How does a small antibody domain take hold of a surface where oily side chains lie among polar groups and exposed backbone? It has to cover the nonpolar parts while offering new partners to the polar groups it cuts off from water. That is the problem posed by a site made mostly of loops and strands on the probable 5-hydroxyisourate hydrolase R09H10.3, from Rhabditomorpha.

The target's sequence is MNKFSLFFALTATLMTITESAVPTASISAHVLDISGGSPAGGVQILAYIQQNDDWTKIGSEFTQDNGRVDWVSPDFTLIPGTYRLVYITEPYYKAKNVESFYPYVEVVFNIRDATQHYHVPLTLSPWGYSTYRGS

The binder, a nanobody of 120 residues, starts as QVQLVESGGALVQPGGSLRLSCAASGFTFSSSDMSWYRQAPGKEREWVAAIIKINDLLSYEDSVKGRFTISRDDARNTVYLQMNSLKPEDTAVYYCARADKYERRQYLYWGQGTQVTVSS

Here is the predicted structure of the unmutated complex.
């Protein structure tokens, strides 16, 4: 066994216990229907990352009964970049027989530190919304 | 268990080139997304590049775009970082990283790193 091979074997053995976890990284979302004071379940949320002036789709999830998606892009490794979430809100209000001003809502944001968790809530009504960076 | 071993770091002159390697084991490498990070003295660890399976996405930090190339060899379970036109600002410990997904959370794992020094 040459010196380089022995070093790899030794370091591999020692490193199996040295680095087990780092800060959580994901994008979560929440939709709150403030016109009724309740979570908005069954809202589709599409997720995109910007690449070369185009949008690459990285996820499609539906809010649970509690209005939440724990991870909008569960198959996509979070990296720094410009992201876009599209909340497909119109079908939610149509199912309630309520007219809404918005066919959907888009939120575009930057992630510079992809080792953190990002929460992107949407407070929604038929004729108004707000969003902010949660945590 | 996940193991990542970086190699290929060296002292080089500005304008020079290096190729870093990261040997991986303990997970299904061919289906995994891989990244490179670096940490300069006194600075936070920062992302450098990623190679992502979704749409075969290659992504780079702005200051290395056009100079660095990430690639992978699934048969050898190895990810590479080709670094060209090196600048003193590229001096750092370079880490390869794998994202692990557990209980609806993403965790980053990286090895002990390899030192790259760019100076005349």
């Amino acid at each position: 066994m040459n010196k380089f091979s022995l070093f790899f074997a030794l370091t591999a053995t020692l490193m199996t216990i040295t680095e087990s976890a780092v800060p959580t990284a994901s994008i979560s979302a929440h939709v709150l229907d403030i016109s009724g004071g309740s979570p908005a379940g069954g809202v589709q949320i599409l997720a995109y990352i910007q690449q070369n002036d185009d949008w690459t789709k990285i996820g499609s999830e539906f809010t649970q009964d509690n209005g939440r998606v724990d991870w909008v892009s569960p198959d996509f490794t979070l990296i720094p970049g410009t992201y876009r979430l599209v909340y497909i809100t119109e079908p939610y209000y149509k199912a309630k027989n309520v007219e809404s001003f918005y066919p959907y809502v888009e939120v575009v944001f930057n992630i510079r530190d992809a080792t953190q968790h990002y929460h992107v809530p949407l407070t929604l009504s038929p004729w108004g919304y707000s969003t902010y960076r949660g945590s | 268990q996940v193991q990542l071993v970086e190699s290929g770091g060296a002292l080089v002159q500005p304008g020079g080139s290096l190729r870093l390697s990261c040997a991986a084991s303990g997970f299904t490498f061919s289906s995994s997304d891989m990244s490179w990070y670096r940490q300069a003295p006194g600075k936070e660890r920062e992302w450098v590049a990623a190679i992502i399976k979704i749409n075969d996405l290659l992504s780079y930090e702005d200051s290395v775009k056009g100079r660095f190339t990430i690639s992978r060899d699934d048969a050898r379970n190895t990810v590479y970082l080709q670094m060209n036109s090196l600048k003193p600002e590229d001096t750092a410990v370079y880490y390869c990283a794998r994202a692990d997904k557990y209980e609806r959370r993403q965790y980053l794992y990286w090895g002990q790193g390899t030192q790259v020094t760019v100076s005349s």

All structures and binding outcomes here are computed, and none is measured. Numbering runs sequentially along each chain and follows no antibody scheme.

At the start, the nanobody's CDR1 loop meets target Thr77, CDR2 lies against target Gln51 and Phe76, and CDR3 reaches target Ala25 and Trp71. Every mutation is in the binder, and each variant is built on the running best, initially this starting design.

Where does a variant with leucine in place of Tyr107 and alanine in place of Tyr109 land relative to the running best? Below it, in the prediction. Both tyrosines rest on target Ala21, and Tyr109 also on Ser20. The smaller side chains may cover this stretch less well, but the variant cannot be placed reliably, so its contacts are unknown.

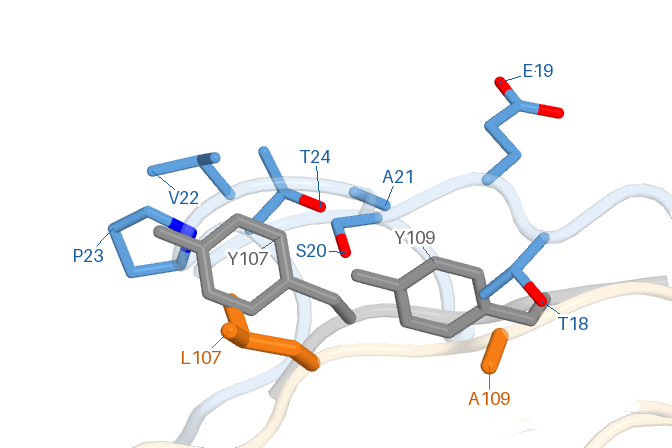
Leucine in place of Tyr107 and alanine in place of Tyr109 near target Ser20 and Ala21, with old side chains gray, new ones orange and target residues blue. Each close-up shows one of several predicted models, with close polar atoms joined by dashes; some don't hold up in repeat predictions, and the text doesn't count them.

Would you expect serine in place of both Ile52 and Tyr109 to push affinity up or down? Far down, by the calculation. Ile52 lies against target Phe76 and Thr77, and Tyr109 against target Ser20 and Ala21. No dependable complex emerges with the serines, plausibly because these small polar groups offer so little nonpolar surface.

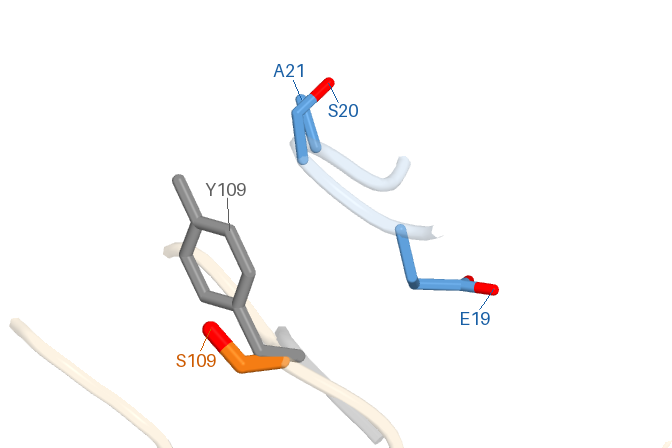
Serine in place of Tyr109 near target Glu19, Ser20 and Ala21, with the variant laid onto the earlier design's pose.

Should a variant with glutamine in place of Asp33 and leucine in place of Gln106 bind worse than the running best? Yes, it is predicted to bind far worse. Asp33 hydrogen-bonds to target Thr77, while Gln106 pairs backbones with target Ala25 and hydrogen-bonds to the backbone of target Leu78. A leucine side chain cannot make that last bond, a possible cost, although the variant's position is too uncertain to inspect.

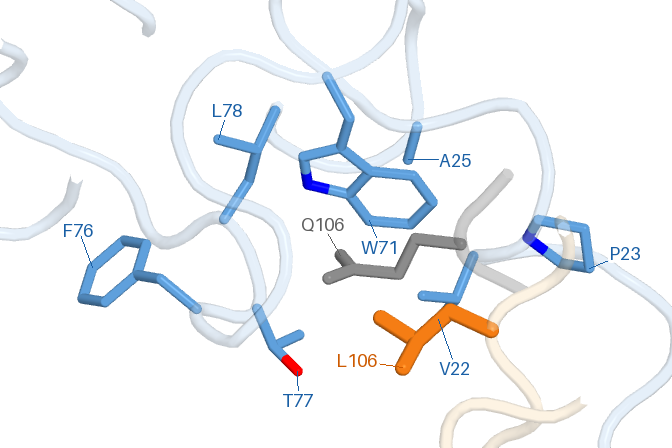
Leucine in place of Gln106 among target Ala25, Trp71, Thr77 and Leu78.

Where do phenylalanine in place of Leu57 and isoleucine in place of Leu58 leave the design? Above the running best in predicted binding, so both are carried forward. Leu57 touches target Gln51 and Phe76; the ring keeps these and adds target Ile49, Thr56 and Ile79. Position 58 retains its backbone hydrogen bond to target Gln51, while binder Asn55 eases off target Thr56. Better filling of this largely hydrophobic patch is the likely benefit, though the mutations are not tested separately.

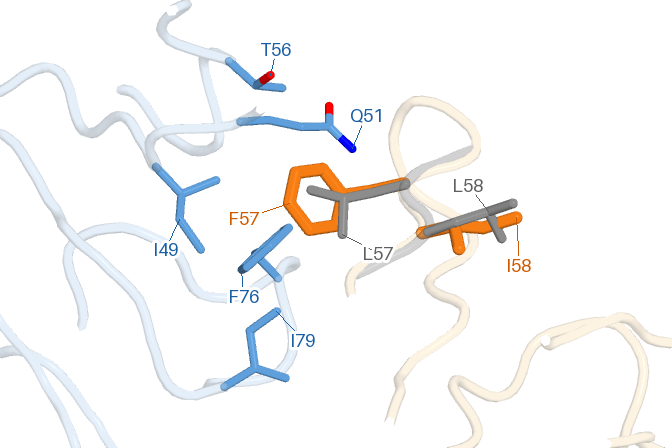
Phenylalanine in place of Leu57 and isoleucine in place of Leu58 near target Ile49, Gln51 and Phe76, with the old binder laid onto the new pose.

Which way does affinity move with phenylalanine in place of Ile54 and glutamate in place of Phe57? Sharply down, the prediction says. In the running best, both residues meet target Phe76; the variant has no trustworthy placement. Burying a carboxylate beside target Ile49 and Ile79 would probably be costly, and the extra bulk at 54 may contribute.

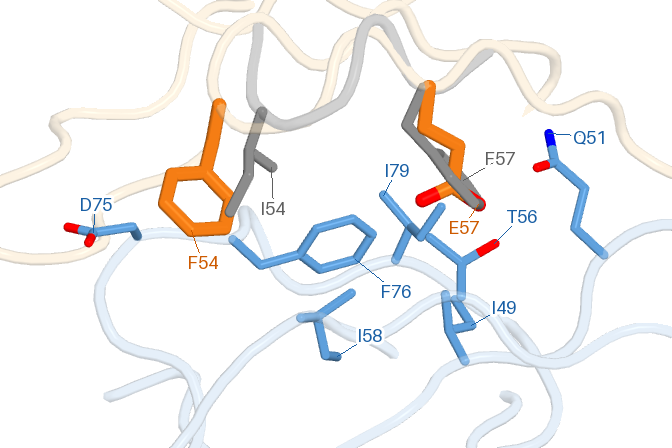
Phenylalanine in place of Ile54 and glutamate in place of Phe57 near target Ile49, Asp75 and Phe76, with the variant laid onto the earlier design's pose.

Should serine in place of Asn55 and tyrosine in place of Phe57 weaken binding? Yes, weaker binding is expected. Position 55 only grazes the target either way. Tyrosine keeps most of the ring's contacts but loses target Thr56, and binder Ile58 loses its backbone bond to target Gln51. Perhaps accommodating the hydroxyl shifts the loop.

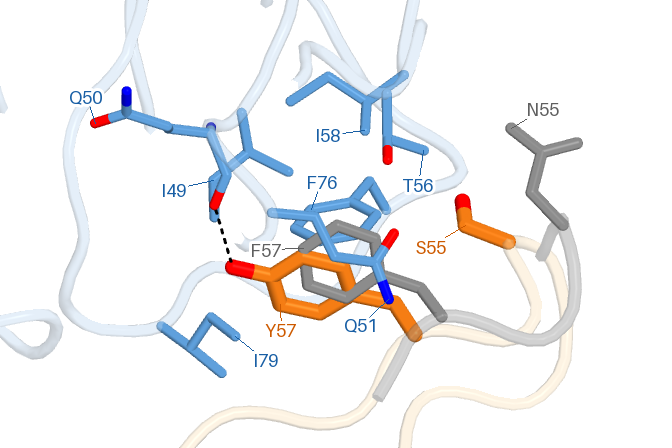
Serine in place of Asn55 and tyrosine in place of Phe57 near target Gln51, Thr56 and Phe76.

Where would you rank a variant with tyrosine in place of Asp33 and methionine in place of Phe57? Far below the running best, as computed. It yields no reliable structure, so we can only suspect that tyrosine crowds target Thr77, the aspartate's hydrogen-bond partner, or that flexible methionine replaces the ring poorly against target Ile49 and Ile79.

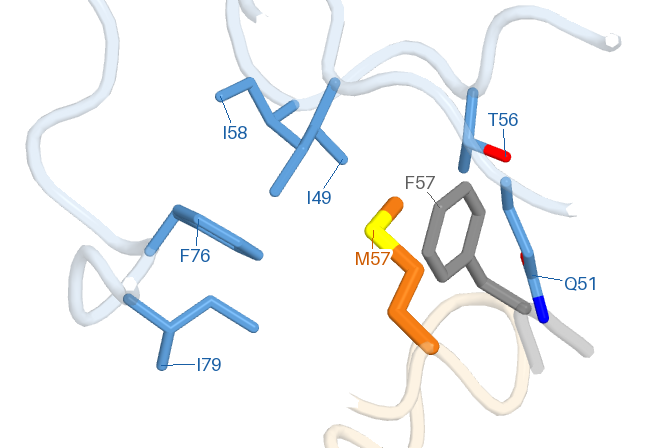
Methionine in place of Phe57 among target Ile49, Gln51, Phe76 and Ile79.

Do threonine in place of Gly26 and threonine in place of Ile58 raise or lower affinity? They lower the predicted affinity. Position 26 has no lasting target contact before or after, and 58 keeps its backbone bond to target Gln51. Elsewhere, binder Lys101 gains bonds to the target backbone, and binder Arg104 gains contact with target Trp71 as binder Gln106 loses it. These mixed changes do not clearly explain the loss.

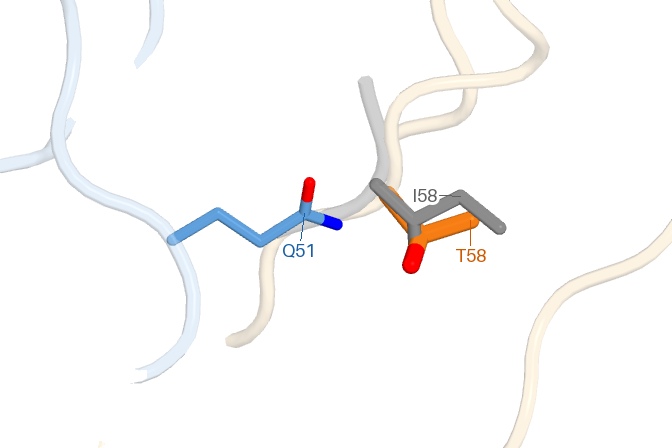
Threonine in place of Ile58 beside target Gln51, with the old binder laid onto the new pose.

Should a variant with glycine in place of Arg104 and arginine in place of Tyr107 bind worse than the running best? No, it is predicted to bind better, and both mutations are kept. Glycine gives up a salt bridge to target Asp70, but Arg107 settles against target Val22, which the tyrosine was only brushing. Binder Arg105 also gains contact with target Thr24, Ala25 and Ser26. Exposed salt bridges often contribute little, and glycine's flexibility may let its neighbour fit more closely.

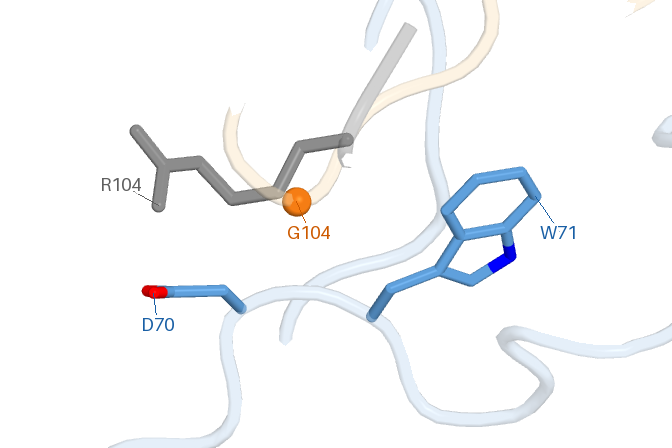
Glycine in place of Arg104 near target Asp70 and Trp71.

Where does the design land with methionine in place of Phe57 and arginine in place of Gln106? Far below the running best in modelled binding. Methionine misses target Ile49 and Ile79, and binder Ile58 loses its bond to target Gln51. Arg106 makes a backbone bond to target Thr24 but gives up the glutamine's bonds to target Ala25 and Leu78 and its contact with Trp71. Damage in either loop could account for the fall.

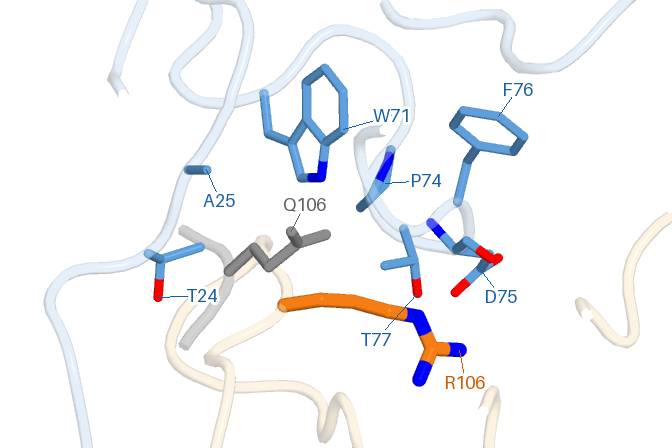
Arginine in place of Gln106 among target Thr24, Ala25, Asp75 and Thr77.

What is your guess for isoleucine in place of Arg105 and tyrosine in place of Arg107, up or down? Computed affinity goes down. Arg105 spans target Thr24, Ala25, Ser26 and His117, whereas isoleucine merely skims Thr24 and Trp71. Position 107 trades target Val22 for Ala21, and the backbone pairing of binder Gln106 slips from target Ala25 to Thr24. The long arginine at 105 may help keep this loop aligned.

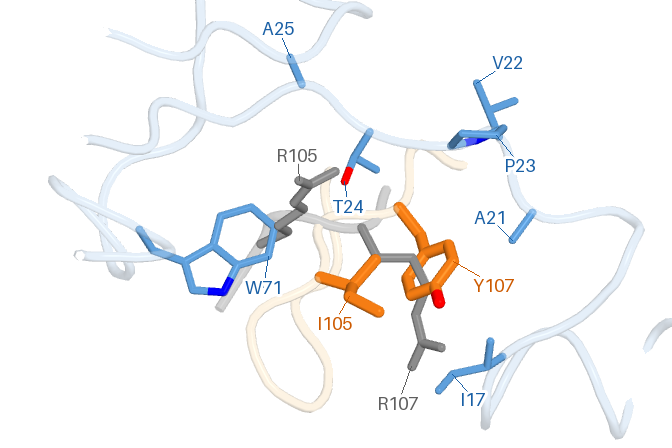
Isoleucine in place of Arg105 and tyrosine in place of Arg107 near target Ala21, Val22 and Thr24.

Should binding suffer with arginine in place of Lys101 and isoleucine in place of Arg105? Yes, the prediction is worse. Position 101 leaves target Trp71 and hydrogen-bonds to the backbone of target Pro74 and Phe76. Ile105 scarcely reaches target Thr24, and binder Gln106 again loses its backbone pairing with target Ala25. The new bonds apparently do not repay the losses.

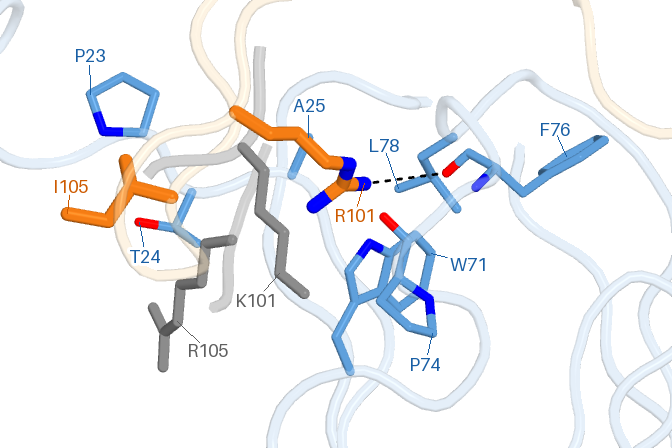
Arginine in place of Lys101 and isoleucine in place of Arg105 near target Thr24, Trp71 and Pro74.

How does a variant with serine in place of Asp33 and threonine in place of Ile54 compare with the running best? About level in predicted binding, and it is not adopted. Serine preserves the hydrogen bond to target Thr77, suggesting that this contact needs no charge. Thr54 loses a faint touch on target Asp75 and Phe76, while binder Lys101 gains a salt bridge to target Asp75 and a bond to the backbone of Pro74, which may offset it.

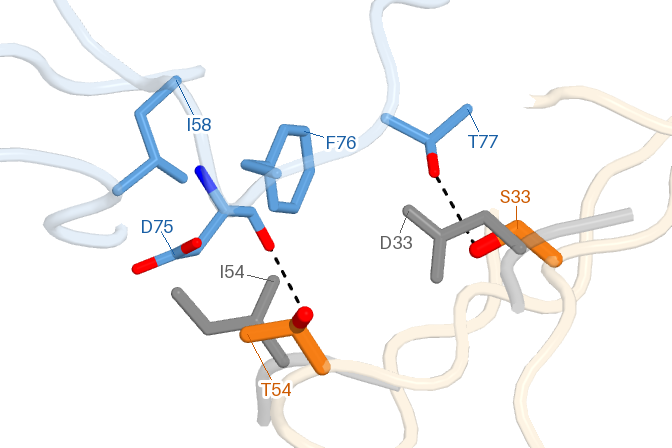
Serine in place of Asp33 and threonine in place of Ile54 near target Asp75, Phe76 and Thr77.

Does affinity rise or fall with leucine in place of Ile52 and isoleucine in place of Lys101? It is predicted to fall steeply. Leu52 keeps target Phe76 but exchanges Ile79 for Thr77, and Ile101 still meets target Trp71. Binder Arg105 loses target Ala25 and Ser26. Altered branching at 52 or the missing charge at 101 may matter, but these modest contact changes hardly explain so large a drop.

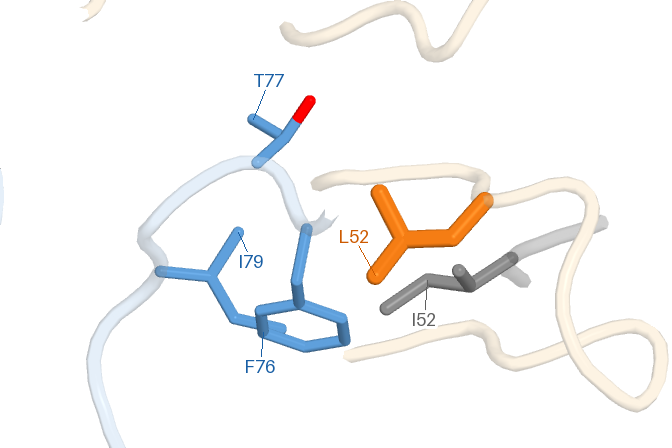
Leucine in place of Ile52 beside target Phe76, Thr77 and Ile79.

Would a variant with isoleucine in place of Ala50 and threonine in place of Ala99 bind less well? Yes, far less well, as modelled. Ile50 presses on target Thr77 and Ile79, where alanine only grazes Ile79, and position 99 stays against target Thr77. However, binder Ile52 loses target Ile79, and binder Arg105 loses target Ala25. The added bulk seems to displace existing contacts.

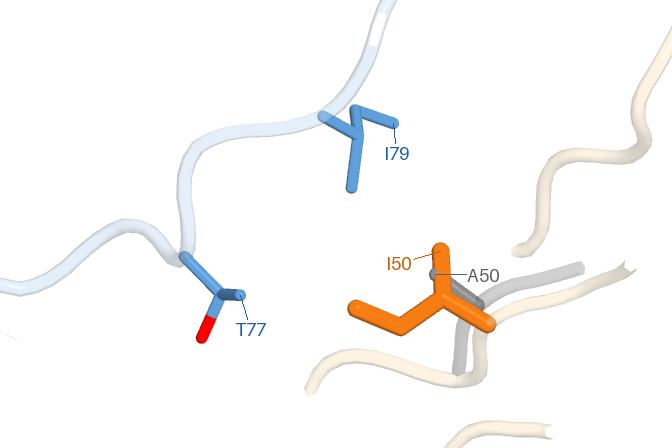
Isoleucine in place of Ala50 beside target Thr77 and Ile79.

Where do arginine in place of Lys53 and tyrosine in place of Glu103 put the design? Below the running best, by prediction. Neither position holds a steady contact with the target in either design, yet binder Arg105 comes away from target Ala25 and Ser26. An indirect effect on loop shape is possible, but the cause is unclear.

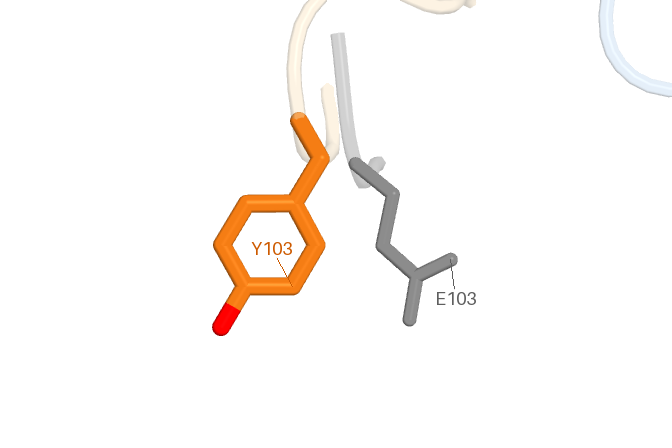
Tyrosine in place of Glu103, with no target residue close enough to be drawn.

Would you call affinity up or down with phenylalanine in place of Ile52 and isoleucine in place of Arg105? Down by a large predicted margin. Phe52 keeps target Phe76 and Ile79 and adds Thr77, but Ile105 retains only target Thr24, and binder Lys101 loses target Trp71. The shorter reach at 105 probably hurts, and the ring may fit awkwardly despite its added contact.

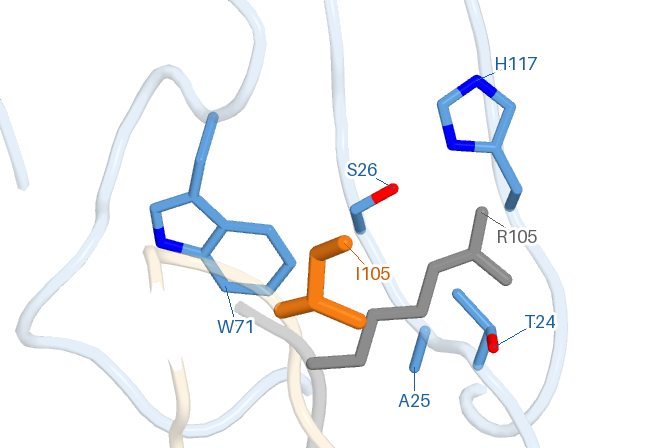
Isoleucine in place of Arg105 near target Thr24, Ala25, Ser26 and His117.

Should a variant with leucine in place of Ile54 and serine in place of Tyr102 bind worse than the running best? No, it is expected to bind better, and both mutations are kept. Ile54 only brushes target Asp75 and Phe76, whereas leucine sits against both and reaches target Ile58, perhaps because it branches farther from the backbone. Position 102 has no lasting target contact either way, though it could act indirectly: binder Arg107 gains target Thr24 as binder Arg105 loses target Ser26.

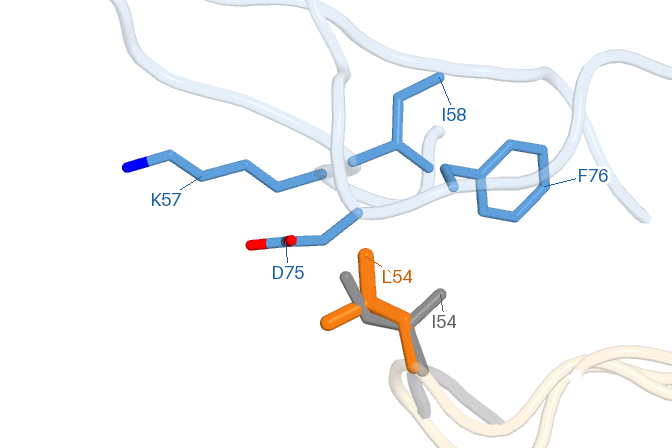
Leucine in place of Ile54 beside target Ile58, Asp75 and Phe76.

This variant is the best overall, with a confidently modelled interface and far better predicted binding than the start. It carries Leu54, Phe57, Ile58, Ser102, Gly104 and Arg107.

Its sequence is QVQLVESGGALVQPGGSLRLSCAASGFTFSSSDMSWYRQAPGKEREWVAAIIKLNDFISYEDSVKGRFTISRDDARNTVYLQMNSLKPEDTAVYYCARADKSEGRQRLYWGQGTQVTVSS

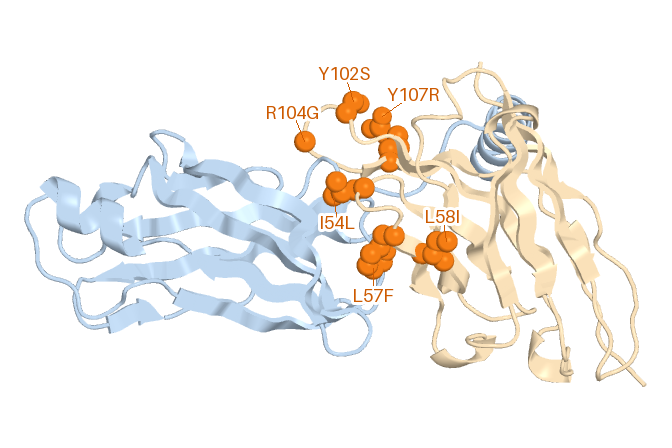
The whole final complex, with the target pale blue, the binder pale orange and side chains that differ from the start as orange spheres.

So what does this target want from a binder? Because the mutations come in pairs, preferences at single positions are inferences. The predictions favor well-fitted hydrophobic side chains around target Phe76: isoleucine at binder position 52, leucine at 54, and phenylalanine at 57 reaching toward target Ile49. Binder Trp47, never varied, covers target Ile79 and Pro80. Around target Thr77, they favor a short hydrogen-bonding residue at 33, aspartate or serine, with small alanines at 50 and 99. In CDR3, they favor Gln106 bonding to the backbone of target Ala25 and Leu78, Lys101 against target Trp71, and long arginines at 105 and 107 along target Thr24, preceded by a flexible Gly104.

The predictions disfavor glutamate, methionine or tyrosine at 57, reshaping 52, enlarging 50 and 99 together, isoleucine at 105, and leucine or arginine at 106. Across the site, they favor extending nonpolar contact while preserving the binder's backbone hydrogen bonds to target Gln51 and Ala25.